# A nanobody against the succinoglycan biosynthesis protein ExoI

The target is ExoI, a succinoglycan biosynthesis protein from the Rhizobium/Agrobacterium group, and the chain used here may be one domain of it. The site spans several strands, their neighbouring loops and a short stretch of helix.

Target sequence: MFLAGIVWLAFTQAAHATPVEYFELREGAVLESGDTWSLHGQRYRLYGVQSCLRGTVFTNNVGVKQDCGGASLAVLVAFIRDTHPSCAPIAKASSITYVVCFATIAGERLDLGTMLIAEGYAFAALDARGLPINTVYSVAEQQARNRKVGLWQFPDIAHPAILLGRAAKSDQERSK

Starting nanobody (VHH): EVQLVESGGGLVQAGGSLRLSCVASGITVSGRLMAWYRQPPGNERDWVATIGDTWTSYADSVKGRFTVSRDNAKNTLYLQMNSLEPEDTATYYCWDAQKMIWGQGTLVTVSS

A model of the two together, with the target as the first chain:
Amino acid sequence: MFLAGIVWLAFTQAAHATPVEYFELREGAVLESGDTWSLHGQRYRLYGVQSCLRGTVFTNNVGVKQDCGGASLAVLVAFIRDTHPSCAPIAKASSITYVVCFATIAGERLDLGTMLIAEGYAFAALDARGLPINTVYSVAEQQARNRKVGLWQFPDIAHPAILLGRAAKSDQERSK
Amino acid sequence: EVQLVESGGGLVQAGGSLRLSCVASGITVSGRLMAWYRQPPGNERDWVATIGDTWTSYADSVKGRFTVSRDNAKNTLYLQMNSLEPEDTATYYCWDAQKMIWGQGTLVTVSS
């Protein structure tokens, strides 16, 4: 039954304000590292997250050296497969779209960067001044390190931001 | 409970200016990673601008025309929009990265 002067359909549409959609991070993405991937020709990176660098190593519990970048990538693959994260772009620089991603676990939205870092499989990224890009991630990293979880259980693990800082200094000295 | 409430939208002629506000409650905006997105009628959401602790970033389509800022005393995020074009017509949304929440949006219509 219709009431006179009611634009019921228009009012109903206004009451369901248009949702802002996230894009889904899927297994079809081509992973470049534990924090960077390509999908449909676009490169994405987790904002404020730094994974282990390929070619760096740690010694596992049975004395075998393992590639840290490969381990970090494998963990990202498992998280994507198991949680199907949704992502929002937040910045673009140097043809990379930086994103924040989340998964819904037990009815709760959890930040993917926080999960990776808190479990000890990624690190808080630093800016050019050596400061945390995201202070929430810096706190999660400190907690993971203190608890010796994930990669932090291995005594010879090297923080990738320190390694990147050494490489940048070396390049600067050579270019003089 | 965290809430974001956008305001300041309306009808404006091309070349004009508007300032959008996003008043936050349940969080303190200082130092937080927050952003503006927009959804043109019948289209997908576009990222517009982001403000972090010490930096800002803008989509290419708005760089130089839009400025994101915040007033910590008023717990409010702003989007100053200058030199508006009809292509800027959209519903504008405020977003908080930590809580991953959106406001309800404010409509901006730019006429020729």

Residues are numbered sequentially along each chain, not by an antibody scheme. The structures are models, and whether an edit strengthens, weakens or maintains binding is calculated rather than measured. Each variant is made from and compared with the reference, the best design so far, which is initially the starting nanobody.

## CDR1 and CDR2 around target Tyr47 and Ile90

The first edit, S57A, removes the hydroxyl from a CDR2 serine that rests against target Ala91. Predicted binding is reduced, and the edit is dropped. The alanine only grazes Ala91, and the nanobody shifts on the target. Trimming an already small side chain probably leaves too little contact with this strand.

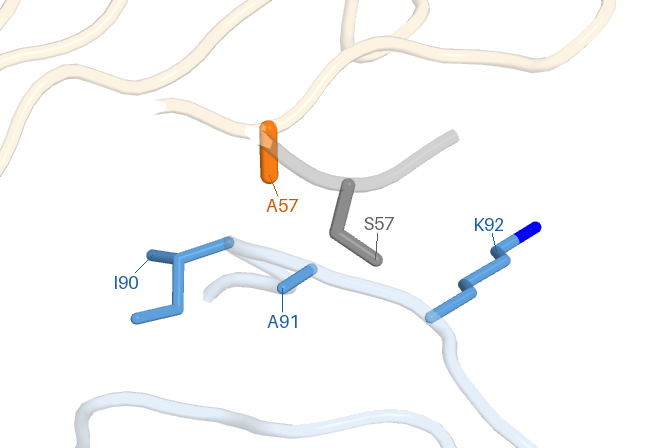
S57A beside target Ile90, Ala91 and Lys92, with the old side chain gray, the new one orange and target residues blue. In every panel, a dashed line is a polar contact in that particular model; a bond that most other predictions lack is treated as absent in the text.

In CDR1, L33I changes a leucine that lies against target Tyr47 and Ile90. The calculation disfavors it, so leucine stays. Isoleucine keeps Tyr47 but loses Ile90, and binder Tyr37 loses its packing against target Pro89. The two side chains have the same volume, which points to shape: branching nearer the backbone seems to fit less well.

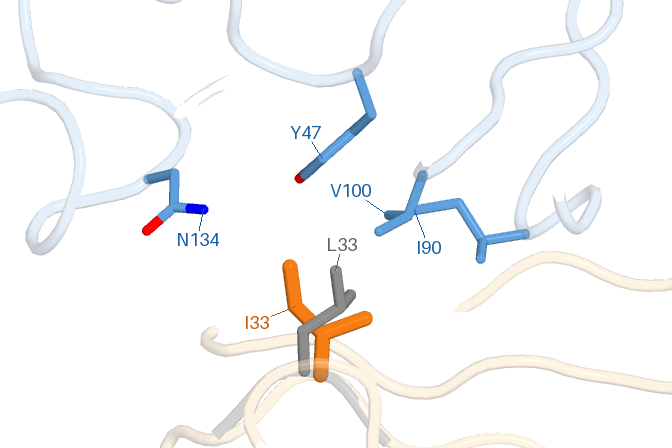
L33I with target Tyr47, Ile90, Val100 and Asn134.

T54R puts a long, positive side chain in place of a CDR2 threonine that just brushes target Arg129. Predicted binding is essentially unchanged, and the reference stands. The arginine forms a salt bridge with target Asp127 and leans on Leu131, while binder Tyr37 again loses its packing with target Pro89. Salt bridges near solvent often repay little more than the cost of shedding water, which may apply here.

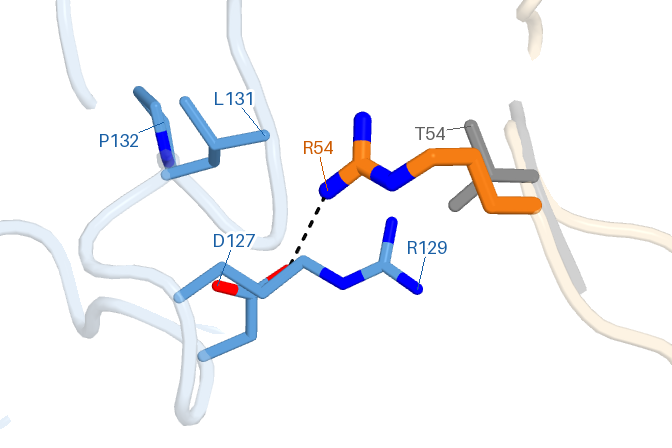
T54R near target Asp127, Arg129 and Leu131.

One variant combines L33W, T54E and S57Y. The leucine contacts target Tyr47 and Ile90, the threonine skims Arg129, and the serine meets Ala91. The combination is predicted to be very damaging and is discarded. No reliable binding orientation emerges, so there are no new contacts to interpret. Tryptophan may be too bulky at position 33, but the three effects cannot be separated.

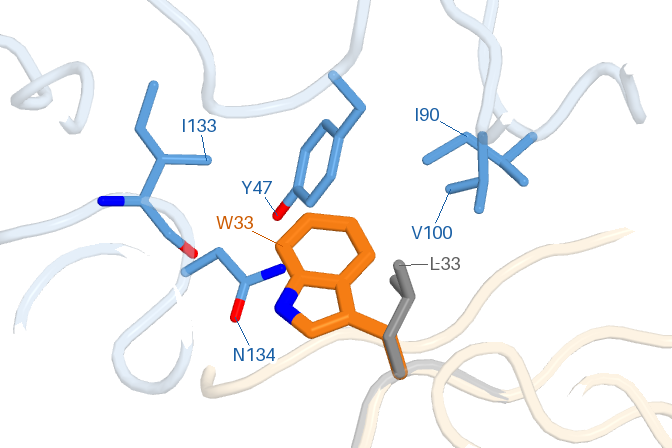
L33W laid onto the reference pose, among target Tyr47, Ile90, Val100 and Asn134.

## The tryptophans facing target Tyr22 and Tyr47

W95Y alters a CDR3 tryptophan that hydrogen-bonds to target Tyr22 and nestles among Tyr22, Ala88, Ile90 and Val100. Predicted binding is sharply reduced, and the tryptophan is retained. The variant cannot be placed on the target with confidence. A single ring probably cannot cover this hydrophobic patch and offer a hydrogen bond with the indole's geometry.

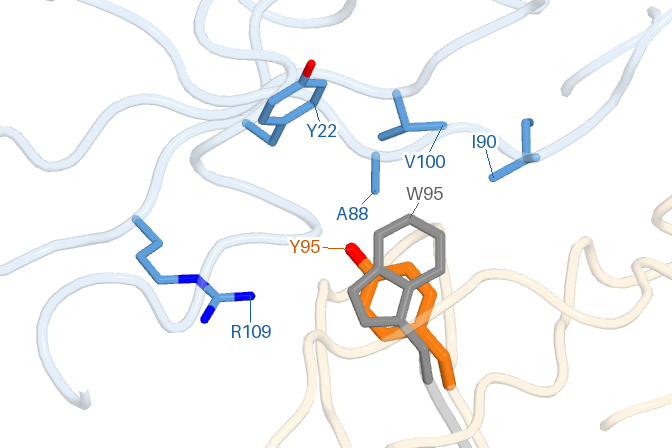
W95Y with target Tyr22, Ala88, Ile90 and Val100.

The same substitution in CDR2, W55Y, replaces an indole that both lies against target Tyr47 and hydrogen-bonds to it. It is strongly disfavored and is not adopted. The modelled complex is too uncertain to explain why. Losing the Tyr47 contact may be costly with the rest of the loop as it stands.

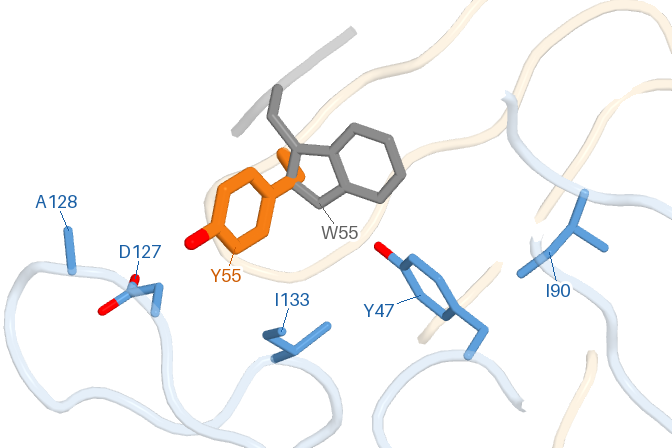
W55Y near target Tyr47, Asp127 and Ile133.

## CDR3 against target Phe102 and Arg109

V29I and S30G change CDR1 residues with no consistent target contact. They come with M100I in CDR3, where the methionine rests on target Phe102 and Arg109 and its backbone hydrogen-bonds to Arg109. The set is predicted to be tolerated, without displacing the reference. Isoleucine preserves those contacts and adds target Asp111, while binder Tyr37 loses its packing against target Pro89. It appears to be a fair substitute for methionine, although the other edits could mask a difference.

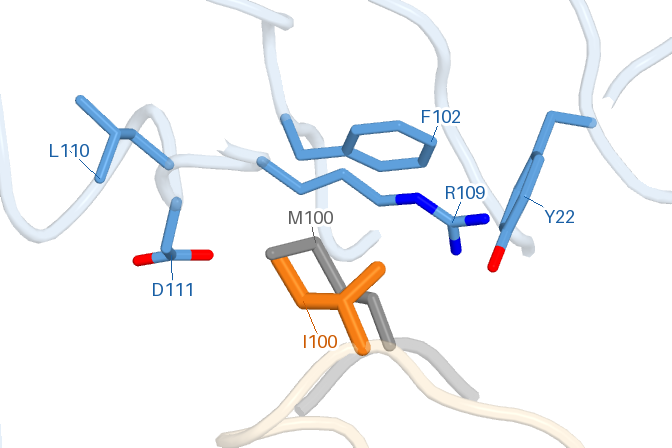
M100I beside target Phe102, Arg109 and Asp111.

M100F, on its own, sets an aromatic ring where the methionine meets target Phe102 and Arg109. Predicted binding is improved, and this variant becomes the reference. Binder Phe100 keeps both partners, extends to target Val100, Cys101 and Asp111, and gains a hydrogen bond from its backbone to target Tyr22. A broad, rigid ring likely covers these strands better than a flexible chain does.

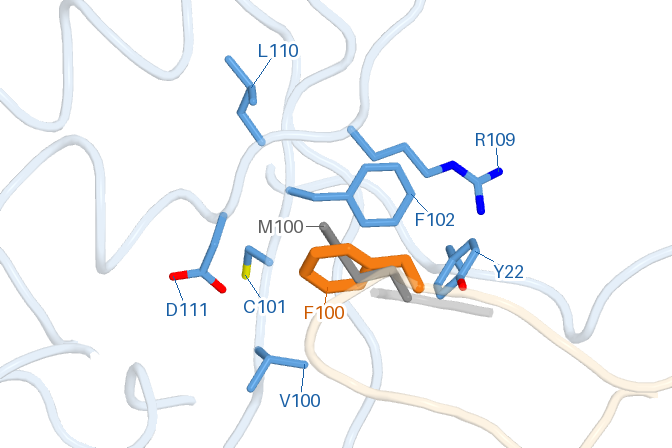
M100F among target Tyr22, Val100, Cys101, Phe102, Arg109 and Asp111.

Next, D53N and T56I alter CDR2 residues that have no lasting contact with the target, and F100I replaces the ring just introduced. The calculation strongly disfavors this variant, so the reference keeps Phe100. Isoleucine holds only target Phe102 and Arg109, and the nanobody moves: its Trp55 gains target Ile90, while its Tyr37 and Trp102 lose target Val20. The smaller footprint at binder position 100 is a plausible cause, though the CDR2 edits may contribute.

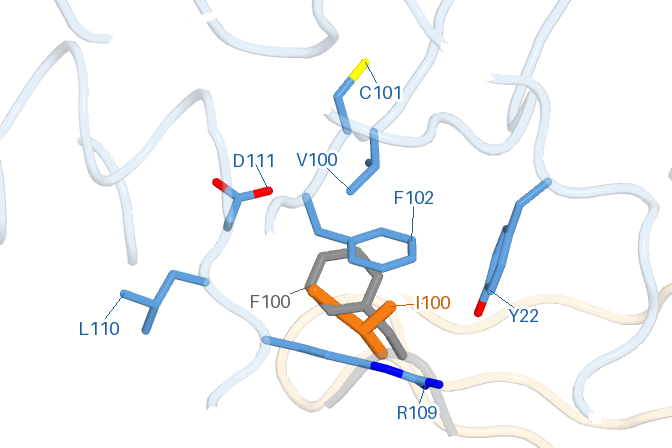
F100I with target Val100, Cys101, Phe102, Arg109 and Asp111.

## The surface around target Ile90

L33F enlarges the CDR1 leucine that spans target Tyr47 and Ile90. It is predicted to be highly damaging and is set aside. The ring touches target Tyr47 and Asn134 but not Ile90. The nanobody also shifts, taking its Tyr37 and Trp102 off target Val20 and bringing Trp102 against target Glu21. Taken with L33I, this suggests that position 33 needs leucine's shape as well as its hydrophobicity.

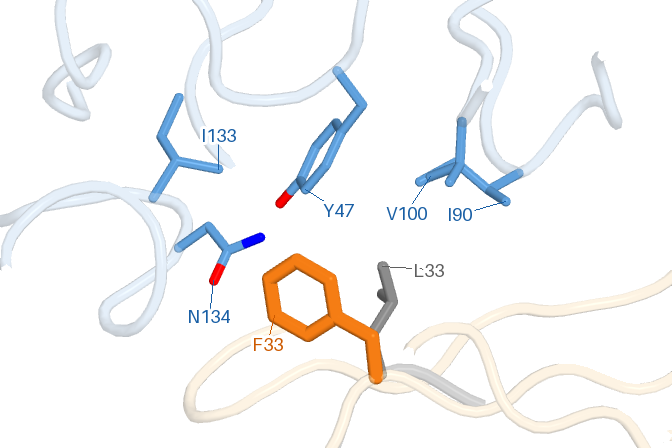
L33F beside target Tyr47, Ile90 and Asn134.

W95Q substitutes a flexible amide for the CDR3 indole that hydrogen-bonds to target Tyr22 and covers Tyr22, Ala88 and Ile90. Predicted binding is greatly reduced, and Trp95 stays. No dependable pose is found. Glutamine can donate a hydrogen bond, as tyrosine can, so the likely shortfall in both is the large nonpolar face of tryptophan.

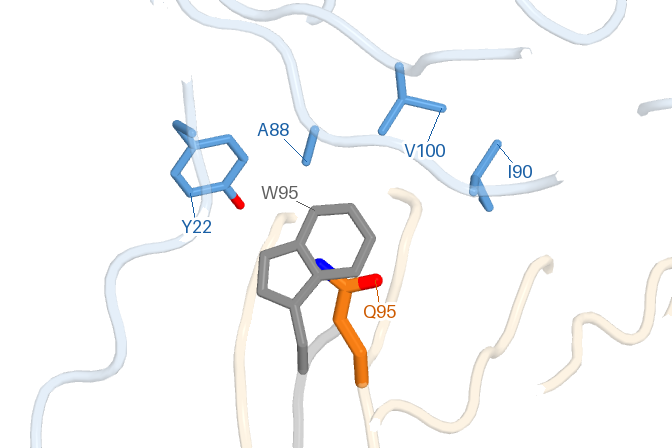
W95Q with target Tyr22, Ala88, Ile90 and Val100.

W55L exchanges the CDR2 tryptophan, with its packing and hydrogen bond to target Tyr47, for a smaller aliphatic residue. The edit is predicted to be advantageous and joins M100F in the reference. Leucine makes only glancing contact with target Tyr47 and Ile133. Elsewhere, binder Tyr37 loses target Val20 and binder Phe100 loses target Cys101. These contacts do not explain the gain.

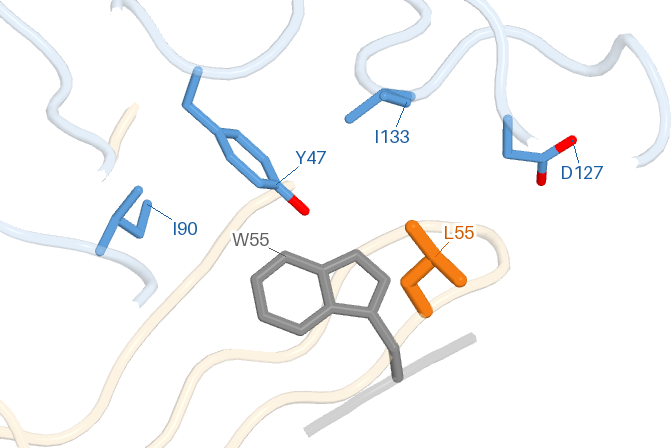
W55L near target Tyr47, Ile90, Asp127 and Ile133.

T50I affects a CDR2 threonine that sits against target Ile90 and hydrogen-bonds to its backbone. The calculation heavily disfavors it, and threonine is kept. The variant has no well-defined placement on the target. Isoleucine lacks the hydroxyl and adds bulk, so it probably crowds the strand while leaving a backbone group without its partner.

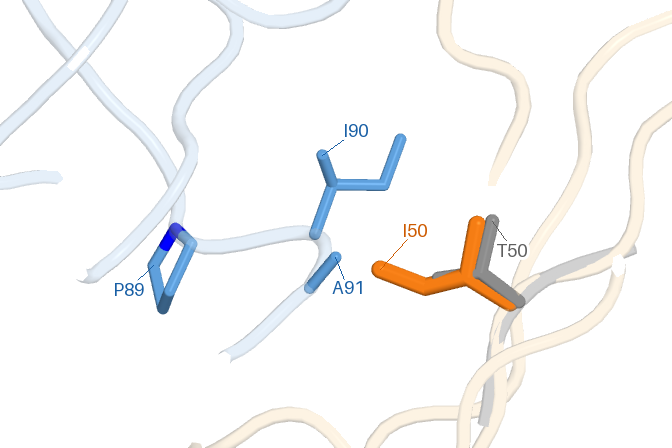
T50I laid onto the reference pose, beside target Pro89, Ile90 and Ala91.

## CDR2 and CDR3 at the target helix and nearby strands

T54G, Q98S and F100Y are made together. Binder Thr54 lightly touches target Asp127 and Arg129, Gln98 in CDR3 brushes target Val136, and Phe100 covers target Val100, Phe102, Arg109 and Asp111. Predicted binding is much reduced, and none of the edits is kept.

The tyrosine hydrogen-bonds to target Asp111 and the Cys101 backbone but gives up Arg109, while the glycine and serine make only faint contacts. Binder Gly31 and Arg32 pick up target Thr135 and Val136. However, binder Tyr37 and Trp47 lose their packing with target Pro89, and binder Trp95 loses its hydrogen bond to target Tyr22. The new polar contacts may come at the expense of the central ones, though no single edit can be blamed.

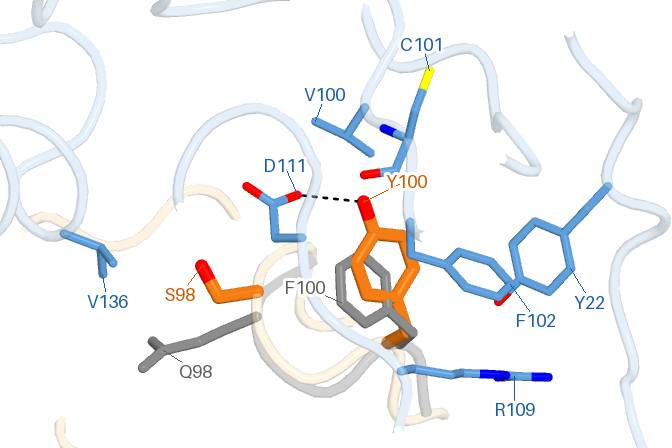
F100Y and Q98S with target Cys101, Phe102, Arg109, Asp111 and Val136.

D53E, L55Y and S57F all lie in CDR2, where the existing contacts are marginal: Asp53 with target Thr135, Leu55 with target Tyr47 and Ile133, and Ser57 with target Ile90 and Ala91. The calculation favors this variant, which becomes the reference.

Binder Glu53 rests against target Thr135 and hydrogen-bonds to its side chain and backbone. Tyr55 lies against target Asp127 and hydrogen-bonds to it, and Phe57 covers target Tyr47 and Ala91, although binder Leu33 loses target Ile90. Tyrosine at position 55 was strongly disfavored earlier, so its surroundings seem to matter. Perhaps Phe57 takes over the Tyr47 contact and leaves the tyrosine free to engage Asp127, but the credit belongs to the set.

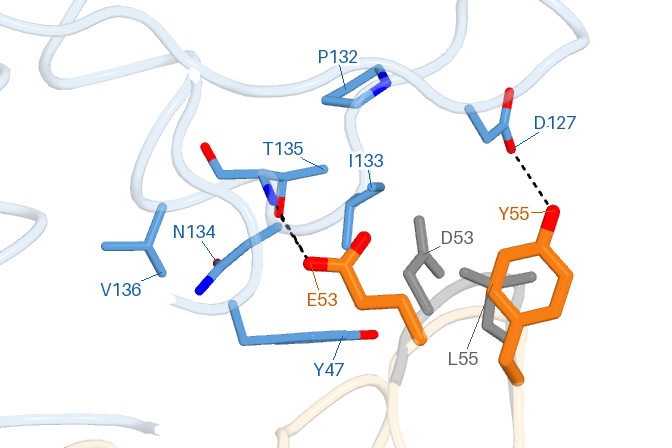
D53E and L55Y among target Tyr47, Asp127, Ile133 and Thr135.

E53N, Y55W and F100I replace, respectively, the glutamate bonded to target Thr135, the tyrosine bonded to target Asp127 and the ring over target Val100, Phe102, Arg109 and Asp111. Together they are predicted to be severely damaging, and the reference stands. Asparagine scarcely reaches Thr135, tryptophan trades Asp127 for target Tyr47 and Ile133, and isoleucine retains only Phe102 and Arg109. Binder Gln98 gains packing with target Val136, but Trp95 loses its packing with target Tyr22. Weakening CDR2 and CDR3 contacts at once probably accounts for the result.

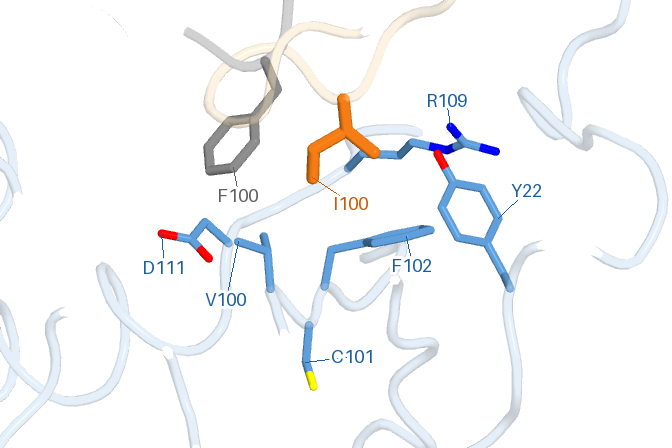
F100I beside target Tyr22, Val100, Phe102, Arg109 and Asp111.

## The interface as a whole

The best design carries D53E, W55Y, S57F and M100F relative to the start. Its predicted binding is greatly improved, and its interface is modelled with confidence.

Final sequence: EVQLVESGGGLVQAGGSLRLSCVASGITVSGRLMAWYRQPPGNERDWVATIGETYTFYADSVKGRFTVSRDNAKNTLYLQMNSLEPEDTATYYCWDAQKFIWGQGTLVTVSS

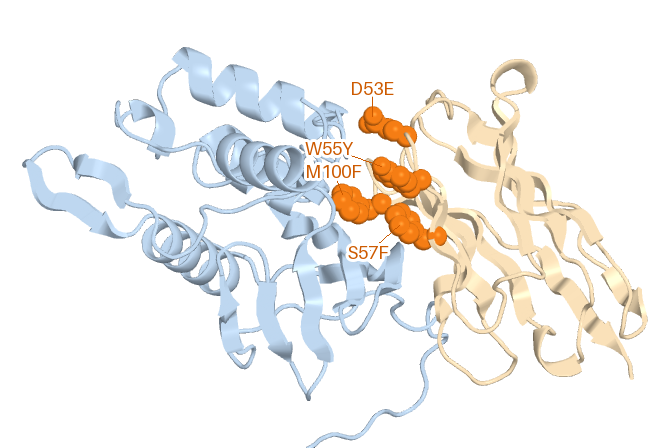
The final complex, with the target pale blue, the binder pale orange and the side chains that differ from the start as orange spheres.

The predictions favor keeping the centre of this interface intact. Binder Tyr37, Trp47 and Thr50 hydrogen-bond to the backbone of target Pro89 and Ile90, while binder Trp95 and Trp102 engage target Tyr22. Among the residues tried, the preferences are for the full indole at binder position 95, the small hydroxyl-bearing threonine at 50 and leucine at 33.

Around that centre, the predictions favor phenylalanine at binder position 100, spread across the strands bearing target Phe102 and Arg109. In CDR2 they favor a combination: glutamate at 53 to reach target Thr135, tyrosine at 55 to bond with target Asp127, and phenylalanine at 57 over target Tyr47 and Ala91. Position 55 appears to depend on context, since leucine is favored over tryptophan without those neighbours, and tyrosine placed alone in the starting design is disfavored.

The calculations argue against aromatic or β-branched residues at binder position 33, isoleucine at 50, alanine at 57 and smaller substitutes for Trp95. Every variant that gives up Phe100 is also disfavored, though each carries other edits. An added salt bridge or hydrogen bond brings no predicted gain in the variants that also lose packing against target Pro89.